Point mutations in a minibinder against a Herbaspirillum response regulatory domain

The target is a response regulatory domain-containing protein from Herbaspirillum.

Target sequence: MVQSQQLPRILIIDADLDAIETARFALWRSHLSCRIEWFDDAELANASLLTQALCQLRDQPTLILLDPRNFRGTEGYELLRTLCVYPQLAQIPLVLFTASPISSDFAAEQDNRIWYAAKPARPADYMELVTRCVQQRLKQPEMH

Starting binder sequence: SRNLPLSDEEDKRVADAFMERREQKGLPELSADELAADFKKWLMAARRLKLAGMTFEQVLAEMMK

The two are predicted to dock like this:
């Protein structure tokens, strides 16, 4: 169906497959109209995003949920750098999971497309956060 | 992204079946933590059935029992 291929894309990038599955379940049970894509390999995600942006026209993801911390070497952080420095990718809304909460002063200085969040340990809290982040973006997509 | 036994679309259909079956059978309401844990067990069972040789439609029929 052509309309299903036009749904907003939510991209989950996380080395922890359990976290990916929990986030996907949360979004499925919320009944939000979105298409969910995911990578558990930061190098593949990096190559895929760059190739799609540079070589073929495809709509950008509506939102990326990224936990860069547990990939091999620095691959998660290299992906984050790509998302920050390539103009074709730099406006994509991003939830960036950090090891600890960010102070309100630092948060006020953040790039307005990046939301910094401590990743909740409890599945219920994580599911609520993921659902809320996606709901917000589906109602108020950023203009670029 | 990974070579998992079920595609993304099939995983979604398993999730839909899980929620539909709970409604059809009138199962007790669970906390969000309990529901997440139960779904993970259910998804793993579906994947194991597929690895054991069932077609996806056979997996779905079995899981709805």
């Amino acid at each position: 169906m052509v309309q299903s291929q036009q749904l907003p894309r939510i991209l989950i990038i996380d080395a922890d497959l359990d976290a990916i599955e929990t986030a996907r379940f949360a979004l499925w049970r919320s009944h939000l109209s979105c298409r969910i894509e995911w990578f558990d390999d930061a190098e593949l995600a990096n190559a895929s995003l760059l190739t799609q942006a540079l070589c073929q026209l495809r709509d950008q993801p509506t939102l990326i949920l990224l936990d860069p911390r547990n990939f091999r070497g620095t691959e998660g952080y290299e992906l984050l750098r790509t998302l920050c420095v390539y103009p074709q990718l730099a406006q994509i809304p991003l939830v960036l999971f950090t090891a600890s909460p960010i102070s309100s002063d630092f948060a006020a200085e953040q790039d307005n497309r990046i939301w910094y969040a401590a990743k909740p340990a409890r599945p219920a809290d994580y599911m609520e956060l993921v659902t809320r982040c996606v709901q917000q973006r589906l109602k108020q997509p950023e203009m670029h | 992204s990974r070579n998992l036994p079920l595609s993304d679309e099939e995983d979604k259909r398993v999730a839909d079946a899980f929620m539909e079956r709970r409604e059809q059978k009138g199962l007790p309401e669970l906390s969000a933590d309990e529901l997440a844990a139960d779904f993970k067990k259910w998804l793993m069972a579906a994947r194991r059935l597929k690895l054991a040789g069932m077609t996806f439609e056979q997996v779905l029929a079995e899981m709805m029992k």

All structures and binding effects described here, however plausible, are computed and have not been measured.

The first round makes K12I in the binder's first helix, where Lys12 rests against the target's Trp28. The variant ranks worse and has no reliable predicted placement on the target. A short, branched isoleucine may be unable to lie along the indole ring as lysine does. The starting design remains the incumbent, the best design so far.

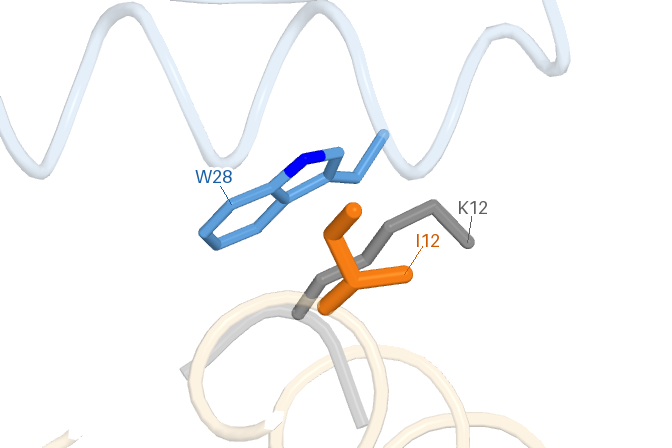
K12I beside the target's Trp28, with the variant laid onto the earlier design's pose, the old side chain in gray, the new one in orange and target residues in blue. Here and below, any dashes link polar atoms that lie close in one sampled model; a bond that most other predictions lack is treated as absent in the text.

The binder's Ala15 also touches the target's Trp28, and the next mutation is A15F. It is predicted to boost binding greatly and is carried forward. Phe15 reaches the target's Phe25 and Arg29 as well as Trp28, while the binder's Phe18 and Met19 give up their contacts there. The ring probably fills an aromatic patch that a methyl group leaves largely uncovered.

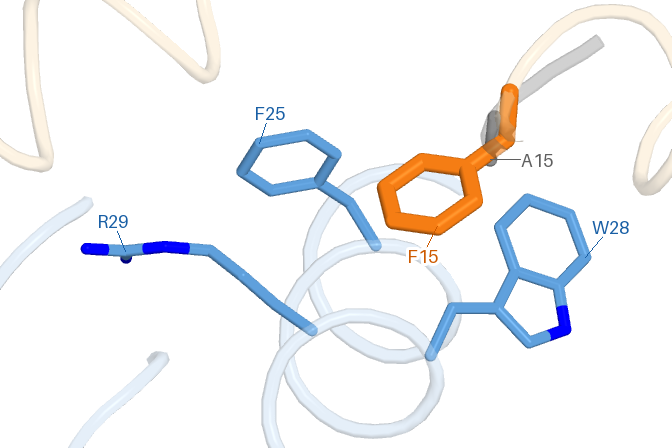
A15F with the target's Phe25, Trp28 and Arg29.

F15Q exchanges that ring, set against the target's Phe25, Trp28 and Arg29, for an amide. The variant falls far behind in the prediction, and its binding mode is uncertain. A flexible polar side chain is presumably a poor substitute on this greasy surface, and Phe15 stays.

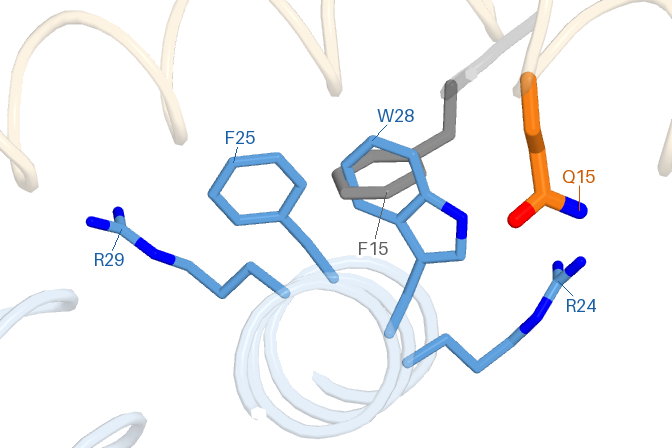
F15Q with the target's Arg24, Phe25, Trp28 and Arg29.

In the binder's second helix, Ala32 only grazes the target's Arg29, Ala124 and Met127. A32D leaves the ranking essentially unchanged and is not kept. Asp32 forms a salt bridge with Arg29 and touches Ala124, but an ion pair at the rim may only repay the cost of shedding water.

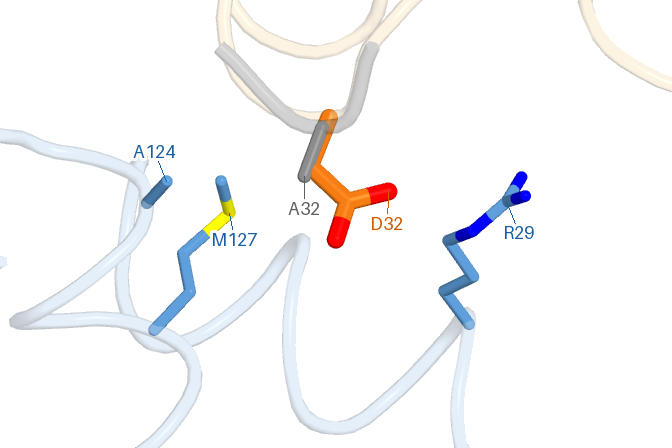
A32D with the target's Arg29, Ala124 and Met127.

D8S alters a first-helix aspartate that pairs with the target's Arg24 and both hydrogen-bonds to and leans on its Trp38. The result is a large predicted loss, with no dependable model of the complex. Serine is short and uncharged, so it probably cannot link the two target residues.

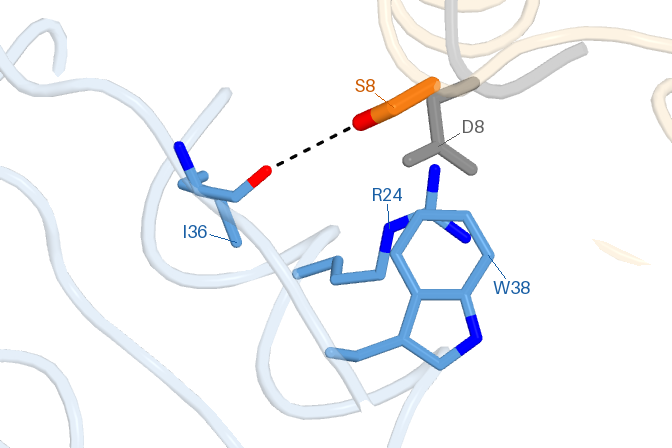
D8S with the target's Arg24, Ile36 and Trp38.

A32V returns to the alanine that brushes the target's Arg29, Ala124 and Met127. The variant comes out level with the incumbent, which is retained. Val32 sits more closely against these residues, but the binder's Leu35 loses contact with Arg29, so the added packing may simply displace existing packing.

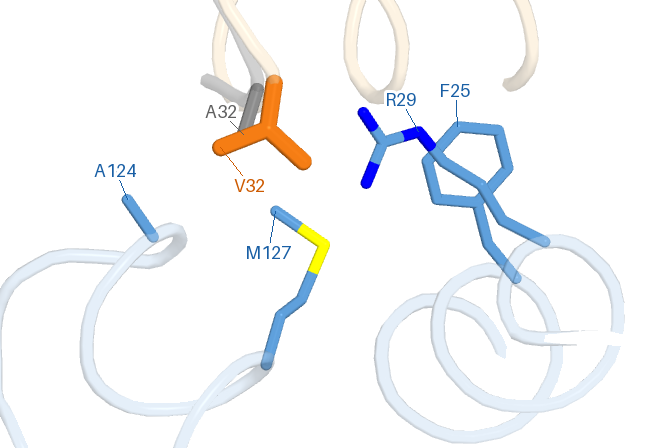
A32V with the target's Phe25, Arg29, Ala124 and Met127.

The binder's Phe39, in the second helix, lies against the target's Phe25 and Trp28. With F39M, the design is predicted to bind much worse. Met39 keeps Phe25 but misses Trp28, and the binder's Leu35 and Ala36 also slip off Phe25. The rigid ring seems to seat this helix in a way that a flexible chain cannot.

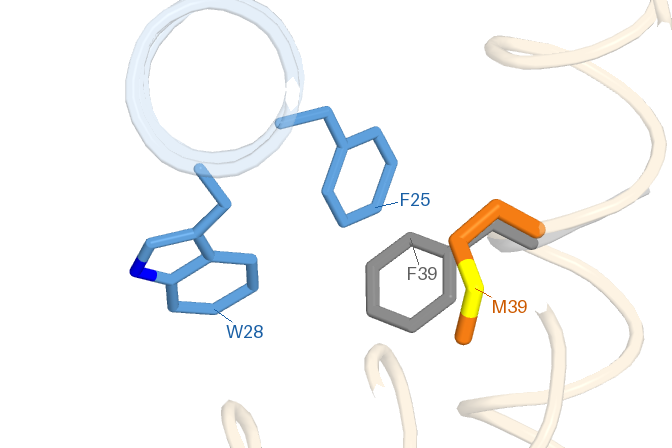
F39M with the target's Phe25 and Trp28.

The next round, D11Y, replaces a first-helix aspartate that lies against the target's Arg24 and forms a salt bridge with it. This ranks far worse, and the prediction settles on no trustworthy arrangement. Tyrosine removes the charge and adds bulk where a compact acid appears to fit.

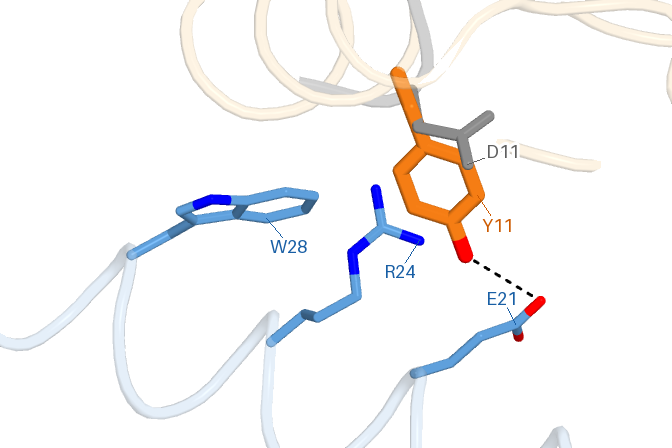
D11Y with the target's Glu21, Arg24 and Trp28.

Lys40, on the binder's second helix, touches the target's Asp18 and Thr22, making a salt bridge to the former and a hydrogen bond to the latter. K40R is predicted to diminish binding. Arg40 keeps both polar links and adds a hydrogen bond to the Asp18 backbone, though it no longer packs against Thr22 and the binder's Leu35 leaves the target's Arg29. The contacts do not clearly explain the loss.

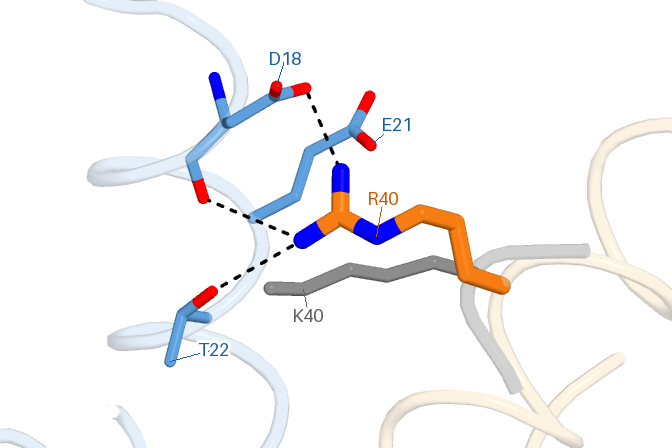
K40R with the target's Asp18, Glu21 and Thr22.

A36P changes the second-helix alanine that meets the target's Phe25 and Met127. The predicted loss is large, and the binder's placement becomes doubtful. Proline lacks the backbone hydrogen that a helix needs, so it probably distorts the segment facing the target.

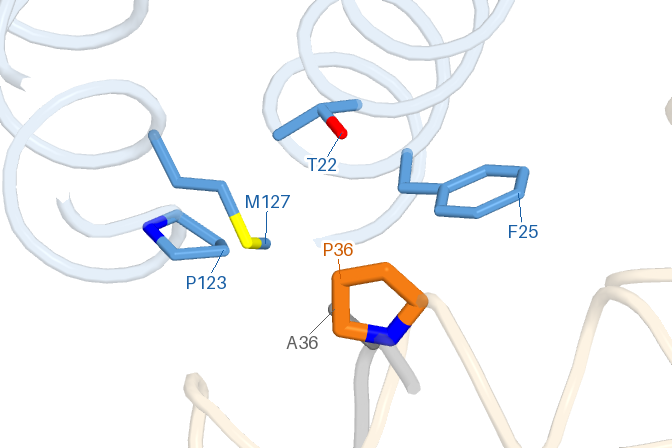
A36P with the target's Thr22, Phe25, Pro123 and Met127.

K12Q revisits the binder lysine lying on the target's Trp28. It comes out far behind the incumbent in the prediction. Gln12 still touches Trp28, although the binder's Lys40 loses its hold on the target's Thr22. Since isoleucine and glutamine are both neutral, the positive charge of lysine may matter, perhaps through attraction to the indole ring.

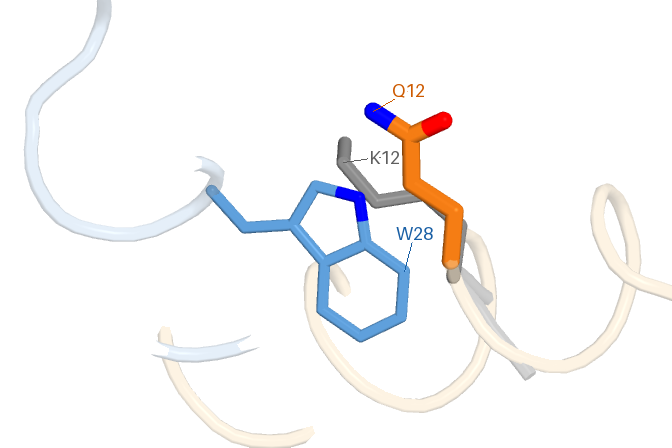
K12Q with the target's Trp28.

K40Q takes the charge from the binder lysine that engages the target's Asp18 and Thr22. The variant is predicted to bind worse. Gln40 makes no lasting contact with the target. Together with the arginine result, this suggests that the site favors both the charge and the slender shape of lysine.

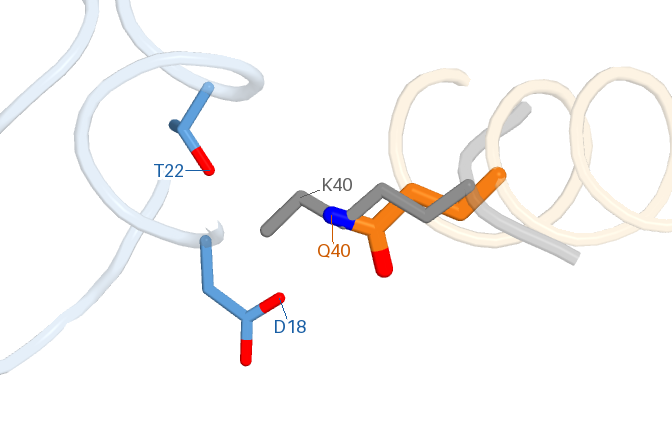
K40Q with the target's Asp18 and Thr22.

The binder's Leu35 packs against the target's Phe25 and Arg29 from the second helix. L35D brings neither a predicted gain nor a loss, and leucine stays. Asp35 still touches Phe25 and forms a salt bridge with Arg29. Elsewhere, the binder's Asp33 loses its bridge to the target's Arg122 and the binder's Lys40 lets go of the target's Thr22, so the changes may cancel.

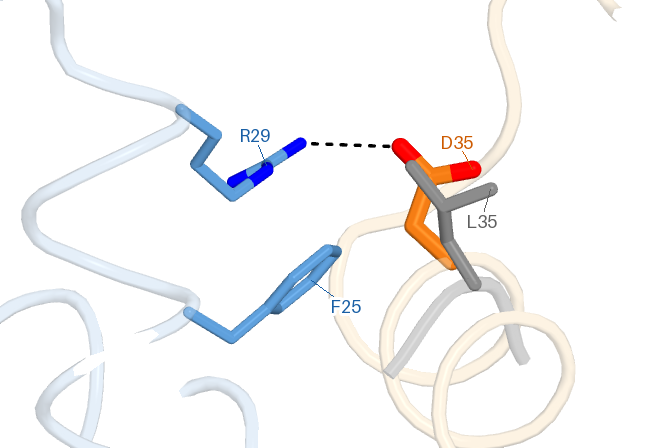
L35D with the target's Phe25 and Arg29.

F15S shrinks the binder side chain that covers the target's Phe25, Trp28 and Arg29. It ranks worse. Ser15 touches only Trp28, and the binder's Phe18 and Met19 return to Phe25, much as with the original alanine. They apparently cannot replace the ring. Serine costs less than glutamine, perhaps because it pushes less polar bulk into the patch.

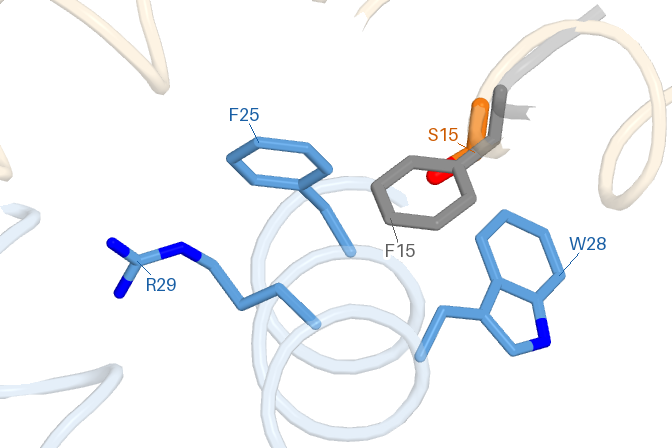
F15S with the target's Phe25, Trp28 and Arg29.

F39L puts leucine in place of the binder ring that contacts the target's Phe25 and Trp28. Predicted binding diminishes sharply. Like methionine, Leu39 reaches only Phe25, and the binder's Phe15, Leu35 and Ala36 all lose that residue. Hydrophobicity alone seems insufficient here, and the aromatic shape probably organizes the surrounding packing.

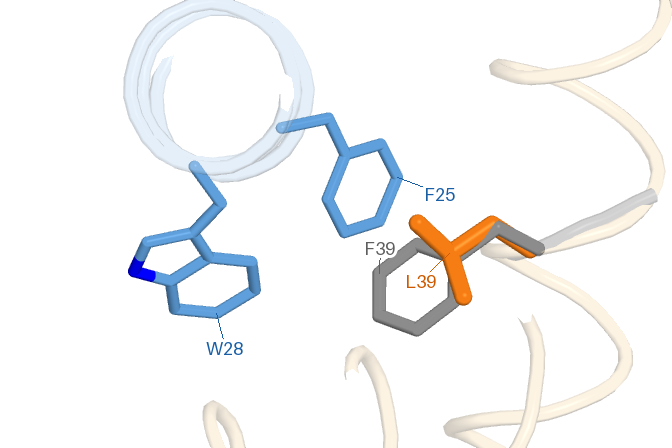
F39L with the target's Phe25 and Trp28.

D8Q substitutes an amide for the binder acid that links the target's Arg24 and Trp38. The variant comes out behind in the prediction. Gln8 packs against and hydrogen-bonds to Trp38, but a backbone hydrogen bond with Arg24 replaces the salt bridge. These remaining contacts may be why it suffers less than serine, while both results point to a need for the negative charge.

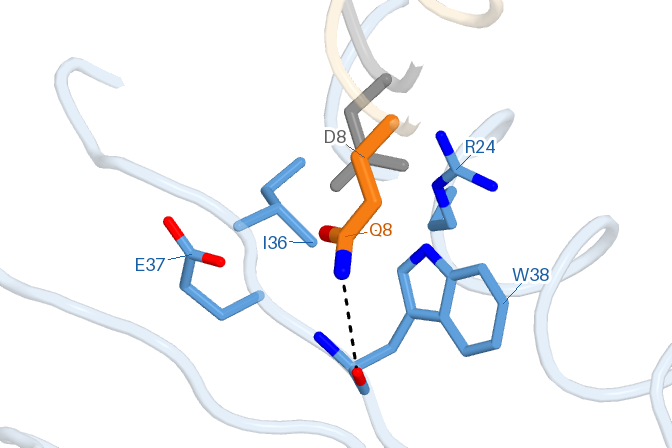
D8Q with the target's Arg24, Ile36, Glu37 and Trp38.

Trp42, in the binder's second helix, has no persistent contact with the target. W42F is predicted to bind better and becomes the incumbent, retaining Phe15. Phe42 makes no stable target contact either, and the binder's Lys40 loses its packing against the target's Thr22. The contacts do not account for the gain, which might arise from packing within the binder.

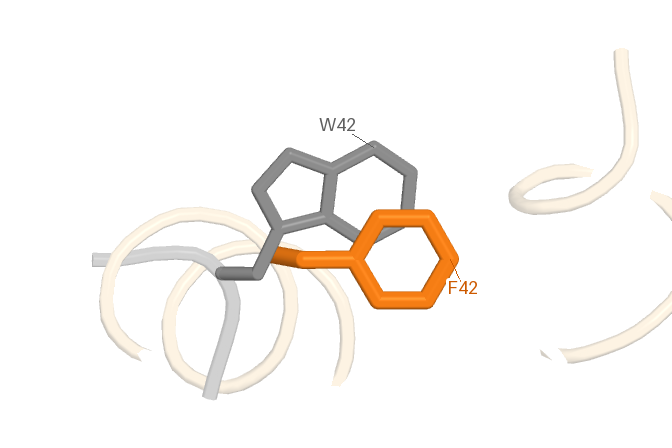
W42F, with no target residue close enough to be drawn.

D11E lengthens the binder acid paired with the target's Arg24 by one methylene. The outcome is a predicted loss, so aspartate stays. Glu11 preserves the salt bridge, which leaves the cause unclear from contacts alone. As tyrosine also fares poorly, the site may prefer a short side chain as well as a charged one.

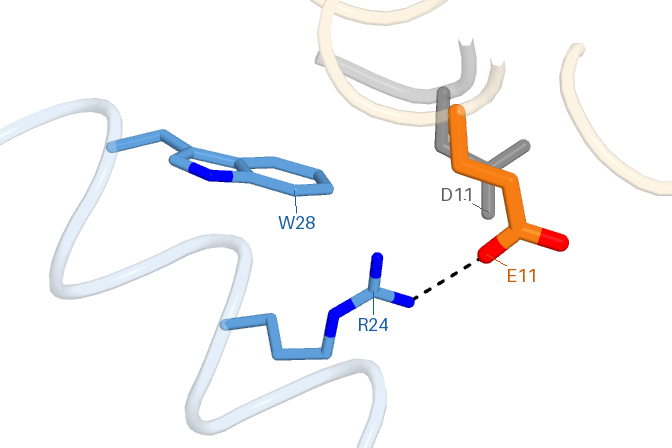
D11E with the target's Arg24 and Trp28.

A36L enlarges the binder alanine that sits against the target's Phe25 and Met127. The variant ranks far better and is adopted. Leu36 keeps these contacts and extends to the target's Thr22, while the binder's Asp8 regains packing against the target's Trp38. Leucine probably fills spare room between the target helices and, unlike proline, supports the binder's own helix.

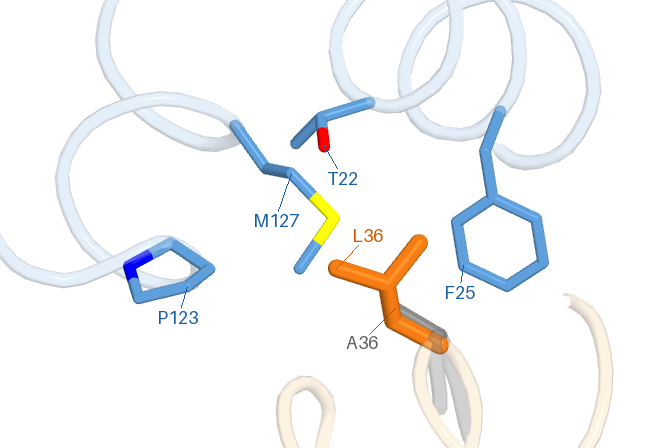
A36L with the target's Thr22, Phe25, Pro123 and Met127.

The best design overall carries A15F, W42F and A36L. It ranks far better than the starting binder, and its interface is predicted with confidence.

Final binder sequence: SRNLPLSDEEDKRVFDAFMERREQKGLPELSADELLADFKKFLMAARRLKLAGMTFEQVLAEMMK

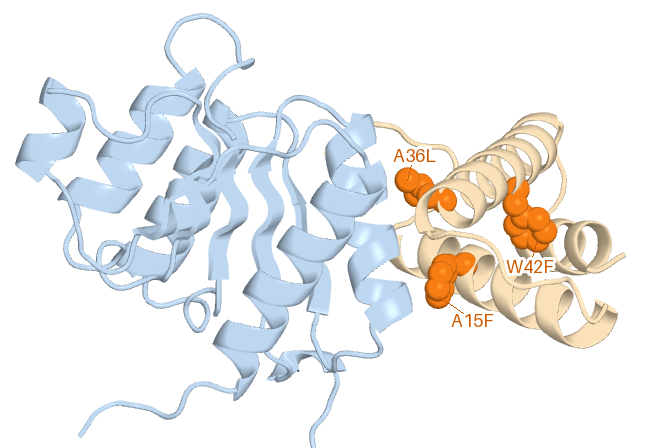
The whole final complex, with the target in pale blue, the binder in pale orange and the side chains that differ from the start as orange spheres.

The predictions favor a binder that covers the target's Phe25 and Trp28 with aromatic rings at binder positions 15 and 39, and fills the space among the target's Thr22, Phe25 and Met127 with leucine at binder position 36. Around this core, they favor the binder's Asp8 and Asp11 facing the target's Arg24, with Asp8 also holding Trp38. Lysine is preferred at binder position 12, on the target's Trp28, and at 40, beside its Asp18 and Thr22. Away from the interface, phenylalanine is preferred to tryptophan at binder position 42. Salt bridges from the binder's Asp33 and Arg47 to the target's Arg122 and Glu21, respectively, are present in the model but untested by mutation.

Binder positions 32 and 35 tolerate the changes tried, although new salt bridges to the target's Arg29 bring no predicted benefit. The changes to avoid in the binder are polar residues at 15, non-aromatic ones at 39, proline at 36 and loss of charge at 8, 11, 12 or 40. Even D11E and K40R, which conserve charge, are predicted to weaken binding.